Mutating a nanobody against a Fusobacterium FeoA family protein

The target was a FeoA family protein from Fusobacterium: MVVPLAFAEQNKYFTIKNINSSSREKITLAEKGICTGNKICLIKNTSDNFIVKIGQCQYVIGFGFARNIMVEC

The starting nanobody, numbered sequentially along its chain, was: QVQLQESGGGLVQAGGSLRLSCAASGRTISNYLIGWFRQAPGKEREFVATVDPRHDLAVYADFVKGRFTLSRDNAKNMVYLQMNSLKPEDTAVYYCGAGKNYGRFNREDAYDYWGQGTQVTVSS

In silico complex, binder last:
């Protein structure tokens, strides 16, 4: 089942299936290691902010990104 | 406490459409994940679709394949399930649920409040 990261279970790693964002937004995400095929973990889902972990790095991304990052559950 | 009531079920021919409504009372649904499940005779209740109340973001079961669309009206405290291109396999009692566990959105245990269900019958 492929779902937006916004619906992912916390503290589990998922494979990014695709990203439904503009080319500019995809480049921004790719600079953080957020790209198709990589593993991502949702650490915390707050109202409009999502703490994610890629490798050993953590980032805060907004809902606009989290809704468009599709992960395989 | 949230009370939920489904409506809009009925008998329809294959290929037809129905619009189900989930009316909530007691509290606003704006802070609840609102999901639709269905149960055919002799089967377990299965996930159909759910919507994030704050951002109007919906997730659908794979068998839906674009045939169903969720929408919501927070002012009326309503969620709607538009069902198009109905098949006999869609025959079931449809239930709406309200809960807060986003990570388990496709499981019954994510939902704390349930309606009584509405029957959908699709004839061939």

All structures and binding effects described here were predicted by computation, and none was measured.

The first variant combined D52E in CDR2 with Y102P in CDR3, replacing two residues that lay against target F7. It was predicted to boost binding greatly and became the parent sequence. E52 kept the F7 contact and also reached target F63, while P102 only grazed target A6, F7 and N45, and binder L33 eased away from F7. The longer glutamate may have helped, or proline may have stiffened CDR3 in a useful shape.

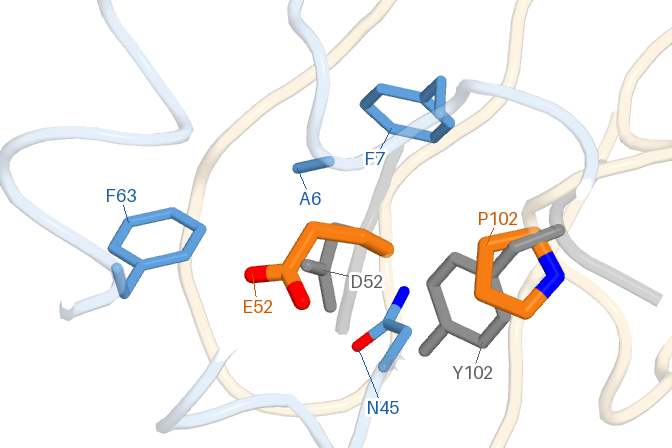
D52E and Y102P beside target A6, F7, N45 and F63, with old side chains gray, new ones orange and target residues blue. Here and below, any dashes link polar atoms that lie close in one sampled model; a bond that most other predictions lack is treated as absent in the text.

R104Y and F105I altered neighbors in CDR3. R104 had formed a salt bridge with target E9, and F105 had covered target M1, V3 and F7. The variant scored far below the parent sequence and was dropped. No reliable bound arrangement emerged, but losing a charge pair and a broad aromatic surface together offers a plausible explanation.

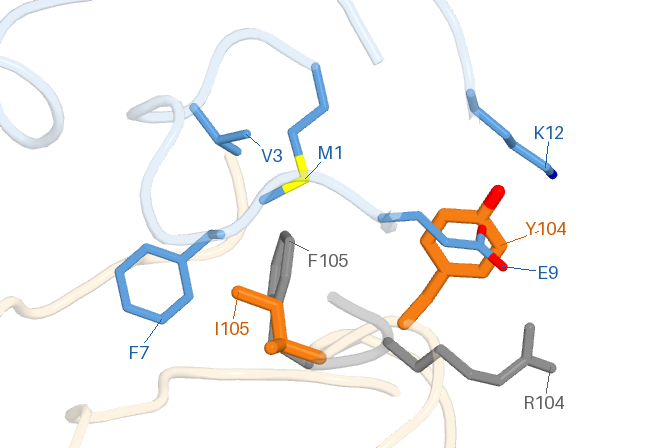
F105I and R104Y overlaid on the parent pose, near target M1, V3, F7 and E9.

R54K changed a CDR2 arginine that touched target S47 and paired with target D48, while N101D changed a CDR3 residue with no lasting target contact. Together they were predicted to be advantageous, and both entered the parent sequence. K54 stayed against S47 without the salt bridge, and D101 made no stable contact. The contacts did not explain the gain.

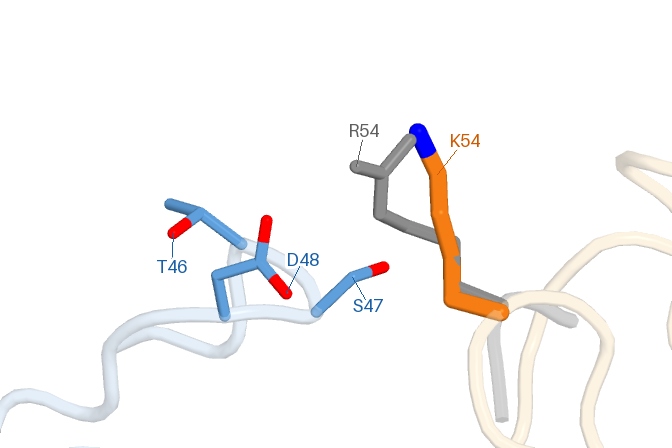
R54K beside target T46, S47 and D48.

The next variant carried K54I, L57R and R104Y. K54 had rested on target S47, and L57 in CDR2 on target P4, F7, F63 and R67; R104 by now had no consistent partner. The combination was predicted to be severely damaging and was discarded. Its placement on the target was uncertain. An arginine at 57 would bring charge into a largely nonpolar patch, close to the like charge of R67, though the other mutations may also have contributed.

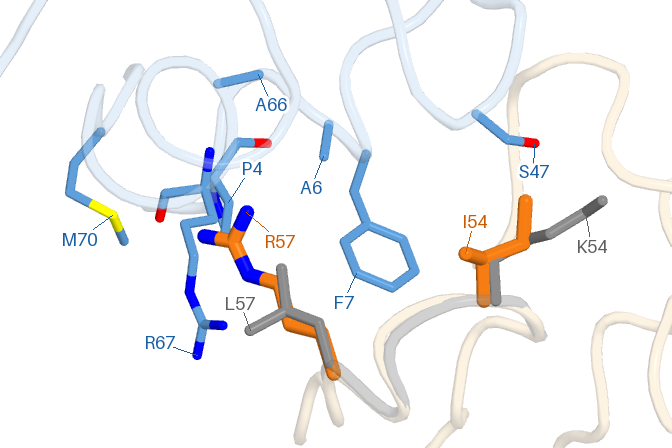
L57R and K54I overlaid on the parent pose, near target P4, F7, S47 and R67.

L33I reshaped a CDR1 side chain that just brushed target F7, and E108P replaced a CDR3 residue with no regular contact. The pair was predicted to be tolerated, with little change in binding, and was not kept. Neither new residue engaged the target. Binder V59 gained a contact with target V3 as binder T50 lost one with F7, perhaps an even exchange.

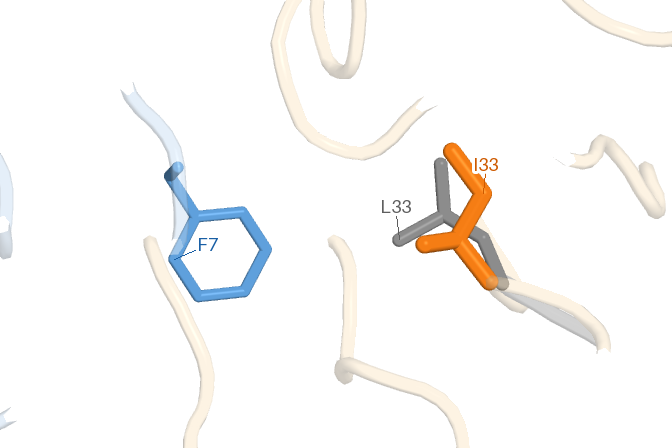
L33I beside target F7.

L33I was then combined with P53V in CDR2 and K100R in CDR3. Of the old residues only L33 reached the target, lightly, at F7. This variant scored above the parent sequence and replaced it. I33 skimmed F7, and V53 and R100 held no steady contacts. Nearby, binder V59 settled onto target V3 and P4, while packing loosened between binder T50, K54 and H55 and target F7, S47 and D48, respectively. Since L33I had made little difference alongside E108P, the benefit may have come indirectly from P53V or K100R adjusting the loops.

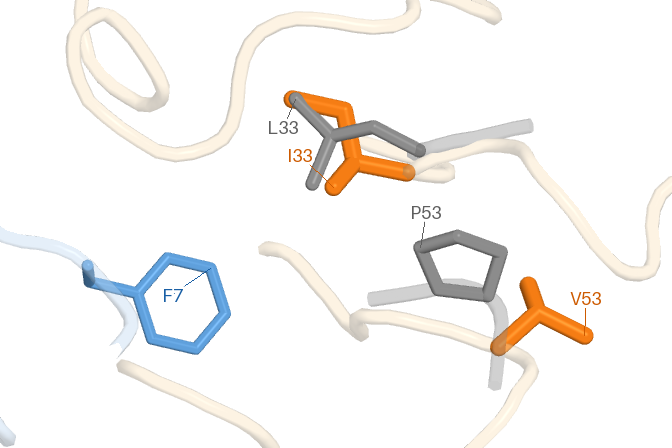
L33I and P53V, with target F7.

T28S and I34V changed CDR1 residues that did not engage the target, and the accompanying E52D restored the original aspartate at a position touching target F7. The variant scored about level with the parent sequence, which was retained. D52 still met F7, and S28 and V34 remained without partners. The extra length of glutamate therefore seemed unimportant in this background.

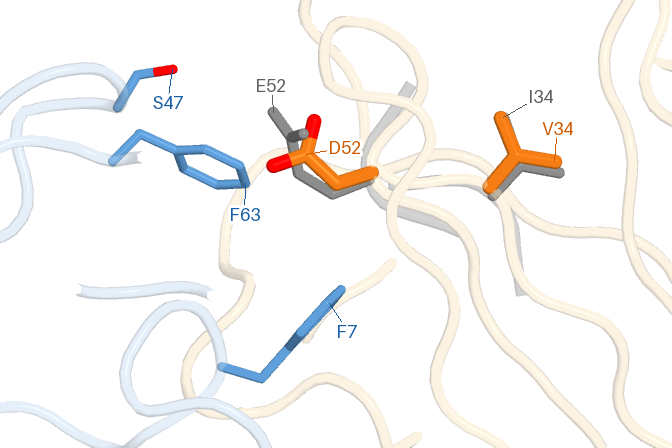
E52D and I34V, with target F7, S47 and F63.

Two reversions, I33L and P102Y, came with A110G in CDR3. I33 had lain at the edge of target F7 and P102 firmly against it, while A110 had no stable contact. Binding was predicted to diminish sharply, and the mutations were set aside. L33 and binder T50 closed on F7, but Y102 only brushed target A6, F7, N45 and S47. Binder V59 lost target V3 and P4, and binder H55 lost S47. Given the mild results at 33 and 52, this pointed to proline at 102 as the likelier source of the first gain, although no variant isolated it.

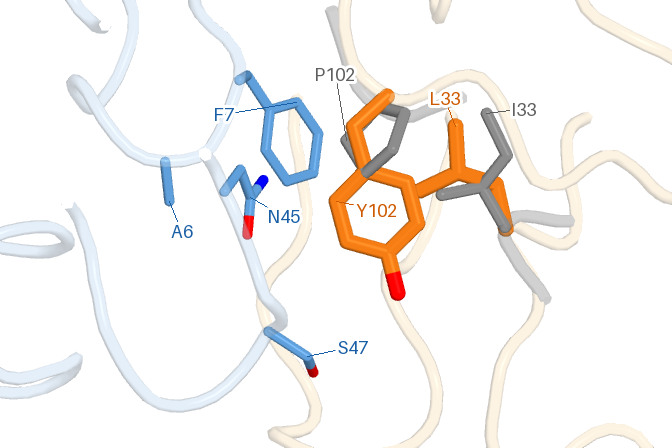
P102Y and I33L near target A6, F7, N45 and S47.

K54S and R107H each removed a salt bridge present in the current parent sequence, from K54 to target D48 and from R107 in CDR3 to target E9. The variant scored below the parent and was not adopted. S54 made only glancing contact with target S47, and H107 made none that lasted. Both replacements are shorter and largely uncharged, so they probably complemented these acidic loop residues less well.

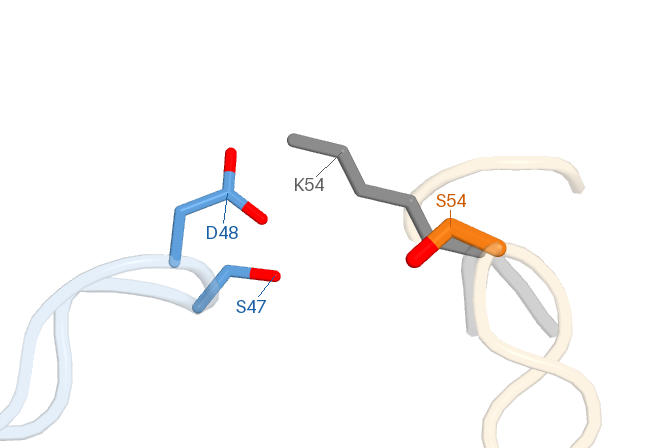
K54S beside target S47 and D48.

P102R and F105L replaced the proline on target F7 and the phenylalanine spanning target M1, V3 and F7. They were predicted to be highly damaging and were left behind. R102 touched target F7 and F50 and hydrogen-bonded to target N45 and the T46 backbone, while binder K54 and R104 gained polar links to target S47 and E9. However, L105 no longer reached V3, binder V59 lost V3 and target P4, and binder H55 slipped off S47. The added polar contacts apparently could not make up for poorer nonpolar packing or the loss of proline's rigidity.

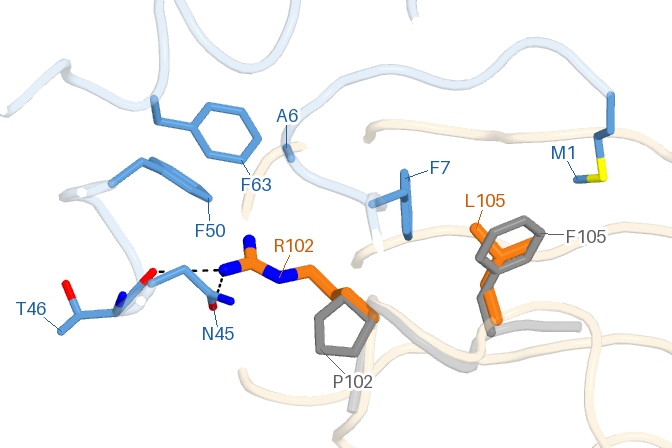
P102R and F105L among target M1, F7, N45, T46 and F50.

K54S and R107H were tried again with G103W. Besides the salt bridges to target D48 and E9, this affected a CDR3 glycine that passed lightly over target F7, A8 and E9. The variant scored far below the parent sequence and was rejected. No dependable complex was modelled. Because the other two mutations had cost less on their own, tryptophan probably added to the harm, either by crowding the target or by restricting a backbone that needed glycine's freedom.

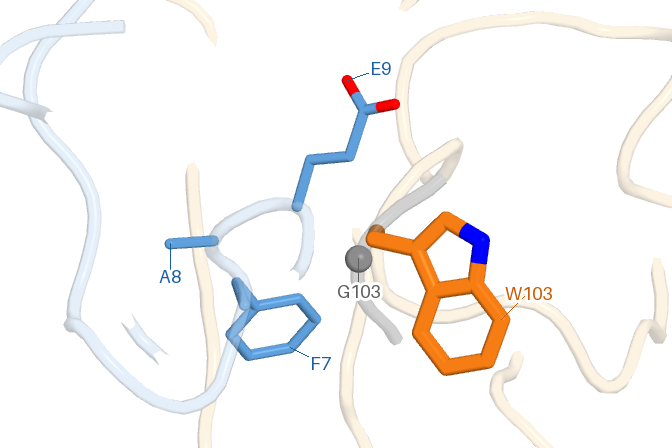
G103W beside target F7, A8 and E9.

H55W was paired with R107G. H55 in CDR2 had nestled against target S47 and F63 and hydrogen-bonded to target D48, and R107 had paired with target E9. The pair was predicted to diminish binding greatly and was not carried forward. W55 touched S47, D48 and F63 but lacked the hydrogen bond, and G107 left E9 without its partner. Binder T50 and K54 picked up contacts, whereas binder F47, L57 and V59 lost target M1, R67 and P4, respectively. The larger ring may have shifted the interface, compounding the loss of polar pairing.

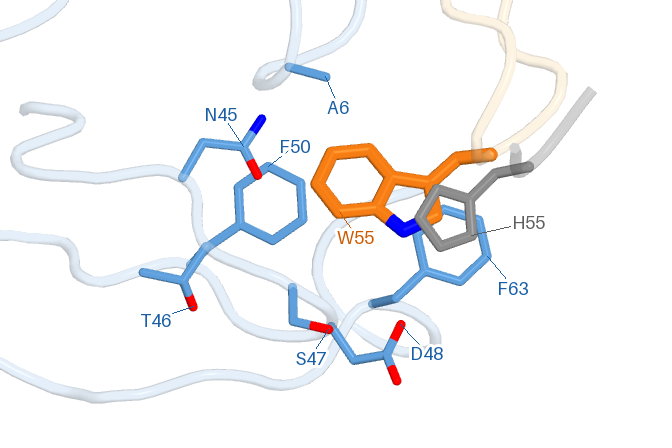
H55W near target S47, D48 and F63.

A58L, V59S and G103V came together. In CDR2, A58 had grazed target F7 and V59 had covered target V3, P4 and F7, while G103 had skirted target F7, A8 and E9. A steep loss of binding was predicted, so the parent sequence stood. The variant had no well-defined position on the target. Serine would make a nonpolar contact polar, and the other two mutations would add bulk close to F7; any of these could have been responsible.

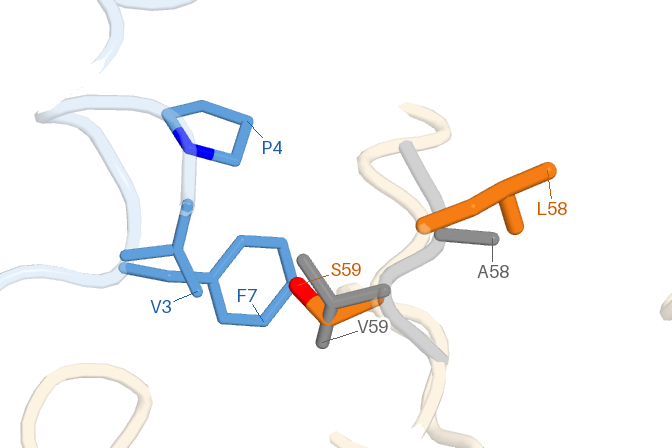
V59S and A58L overlaid on the parent pose, near target V3, P4 and F7.

L57E and P102L changed the leucine lying on target P4, F7, F63 and R67 and the proline lying on F7. This variant scored far below the parent sequence and was dropped. E57 kept the same neighbors and added a salt bridge to R67, and L102 still touched F7, but binder F47 and H55 lost target M1 and S47. The cost of placing a carboxylate among nonpolar groups may have outweighed the new charge pair, and leucine could not constrain the loop as proline does.

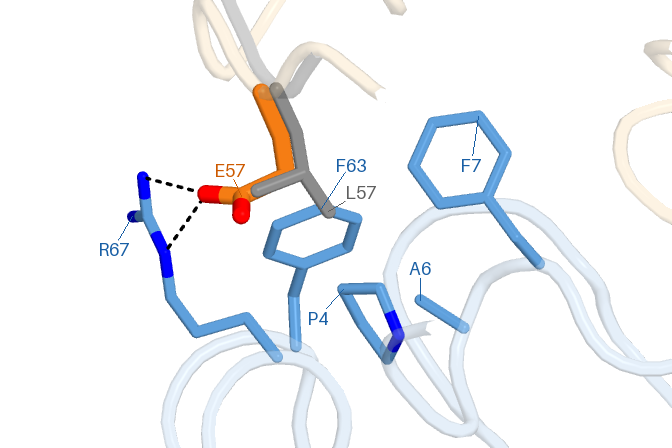
L57E among target P4, F7, F63 and R67.

Within CDR3, G103D and F105I replaced the glycine bordering target F7, A8 and E9 and the ring covering target M1, V3 and F7. The combination was predicted to be very damaging and was not kept. The binding arrangement could not be assigned with confidence. Aspartate might have been repelled by E9, but the similar results with tryptophan and valine suggested that added side chains fit poorly at 103. Isoleucine would also offer less surface at 105.

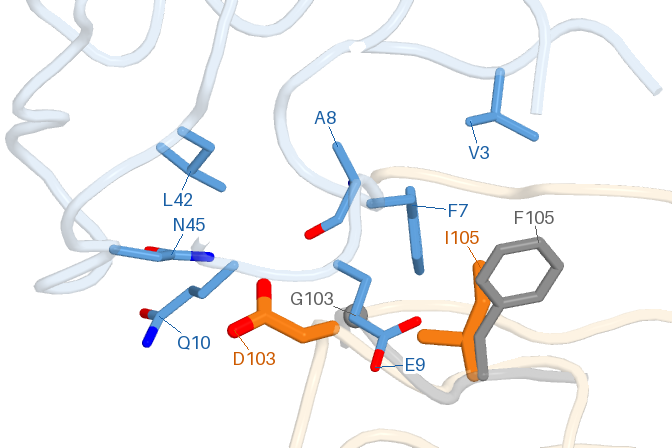
G103D and F105I overlaid on the parent pose, near target V3, F7, A8 and E9.

L57W and F105M kept both positions hydrophobic. L57 had contacted target P4, F7, F63 and R67, and F105 target M1, V3 and F7. The variant fell far below the parent sequence in predicted binding and was discarded. With no trustworthy complex to inspect, one can only infer that shape mattered as well as hydrophobicity: tryptophan is much bulkier than leucine, and methionine lacks a flat, rigid ring.

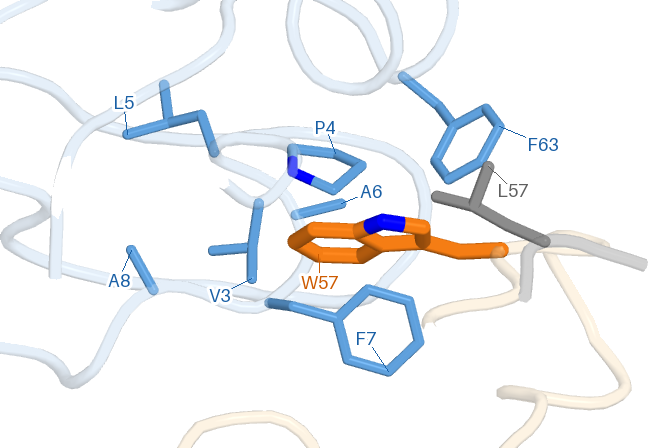
L57W overlaid on the parent pose, near target P4, F7 and F63.

E52D, K54T and H55Q all fell in CDR2. E52 had touched target F7, K54 had paired with target D48, and H55 had hydrogen-bonded to D48 while lying against target S47 and F63. Binding was predicted to diminish markedly, and the parent sequence was unchanged. D52 kept F7, T54 had no lasting contact, and Q55 retained only F63. As E52D had been tolerated earlier, losing hold of the S47–D48 loop was the more likely cause.

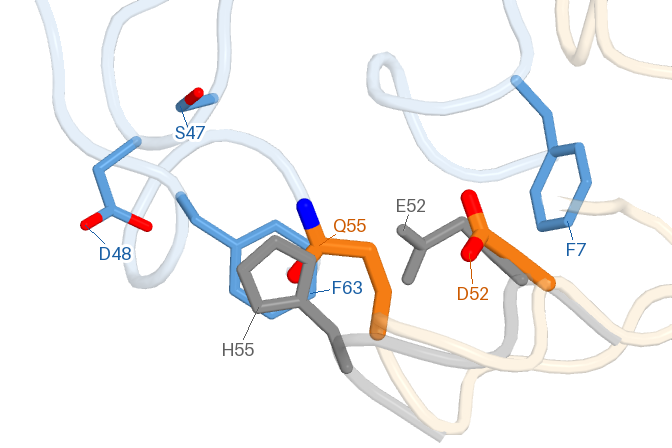
H55Q and E52D near target F7, S47, D48 and F63.

E52L removed the charge from a side chain on target F7, and F105Y added a hydroxyl to the ring on target M1, V3 and F7. The variant scored below the parent sequence and was not adopted. Both new residues kept those contacts. Binder T50 gained F7, binder F47 lost M1, and binder H55 traded packing on target S47 for a hydrogen bond to its backbone. These small shifts did not clearly explain the decline.

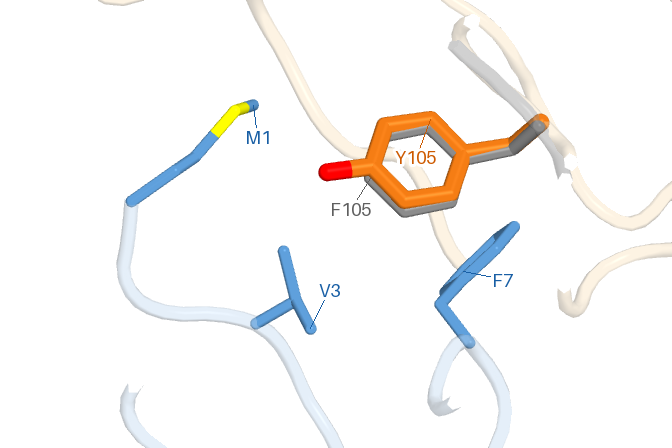
F105Y beside target M1, V3 and F7.

The best design was thus the sixth variant, carrying L33I, D52E, P53V, R54K, K100R, N101D and Y102P. It scored far above the starting nanobody, and its interface was predicted with confidence.

Its sequence was: QVQLQESGGGLVQAGGSLRLSCAASGRTISNYIIGWFRQAPGKEREFVATVEVKHDLAVYADFVKGRFTLSRDNAKNMVYLQMNSLKPEDTAVYYCGAGRDPGRFNREDAYDYWGQGTQVTVSS

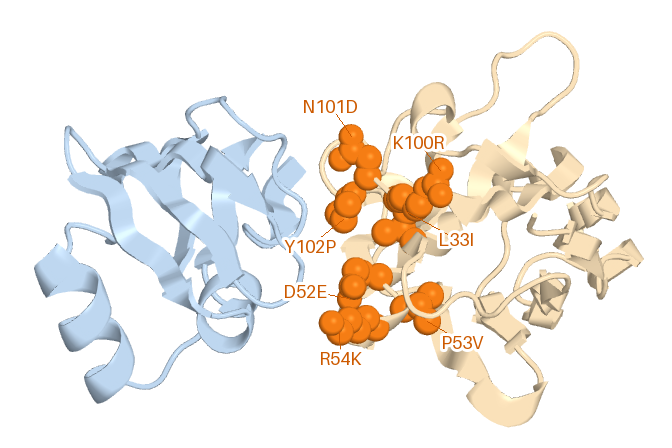
The final complex, with the target pale blue, the binder pale orange and side chains that differ from the start as orange spheres.

The predictions favored a binder that surrounded target F7 and covered the nearby nonpolar surface of M1, V3, P4 and F63. Binder L57, V59 and F105 supplied much of this packing, with framework F47 on M1. The preferred side chains were a medium aliphatic at 57, a small hydrophobic one at 59 and phenylalanine at 105, together with proline at 102 and glycine at 103 in the CDR3 stretch beside F7. Either acidic residue appeared to serve at 52. At the rim, the predictions favored positive charges at binder 54 and 107, facing target D48 and E9, and histidine at 55 to hydrogen-bond to D48.

They disfavored charge or extra bulk at 57, a side chain at 103, replacement of P102 or F105, and removal of the polar partners for D48 and E9. New salt bridges or hydrogen bonds did not rescue variants that disturbed the central packing. Because every variant carried several mutations, these preferences remain inferences from combinations.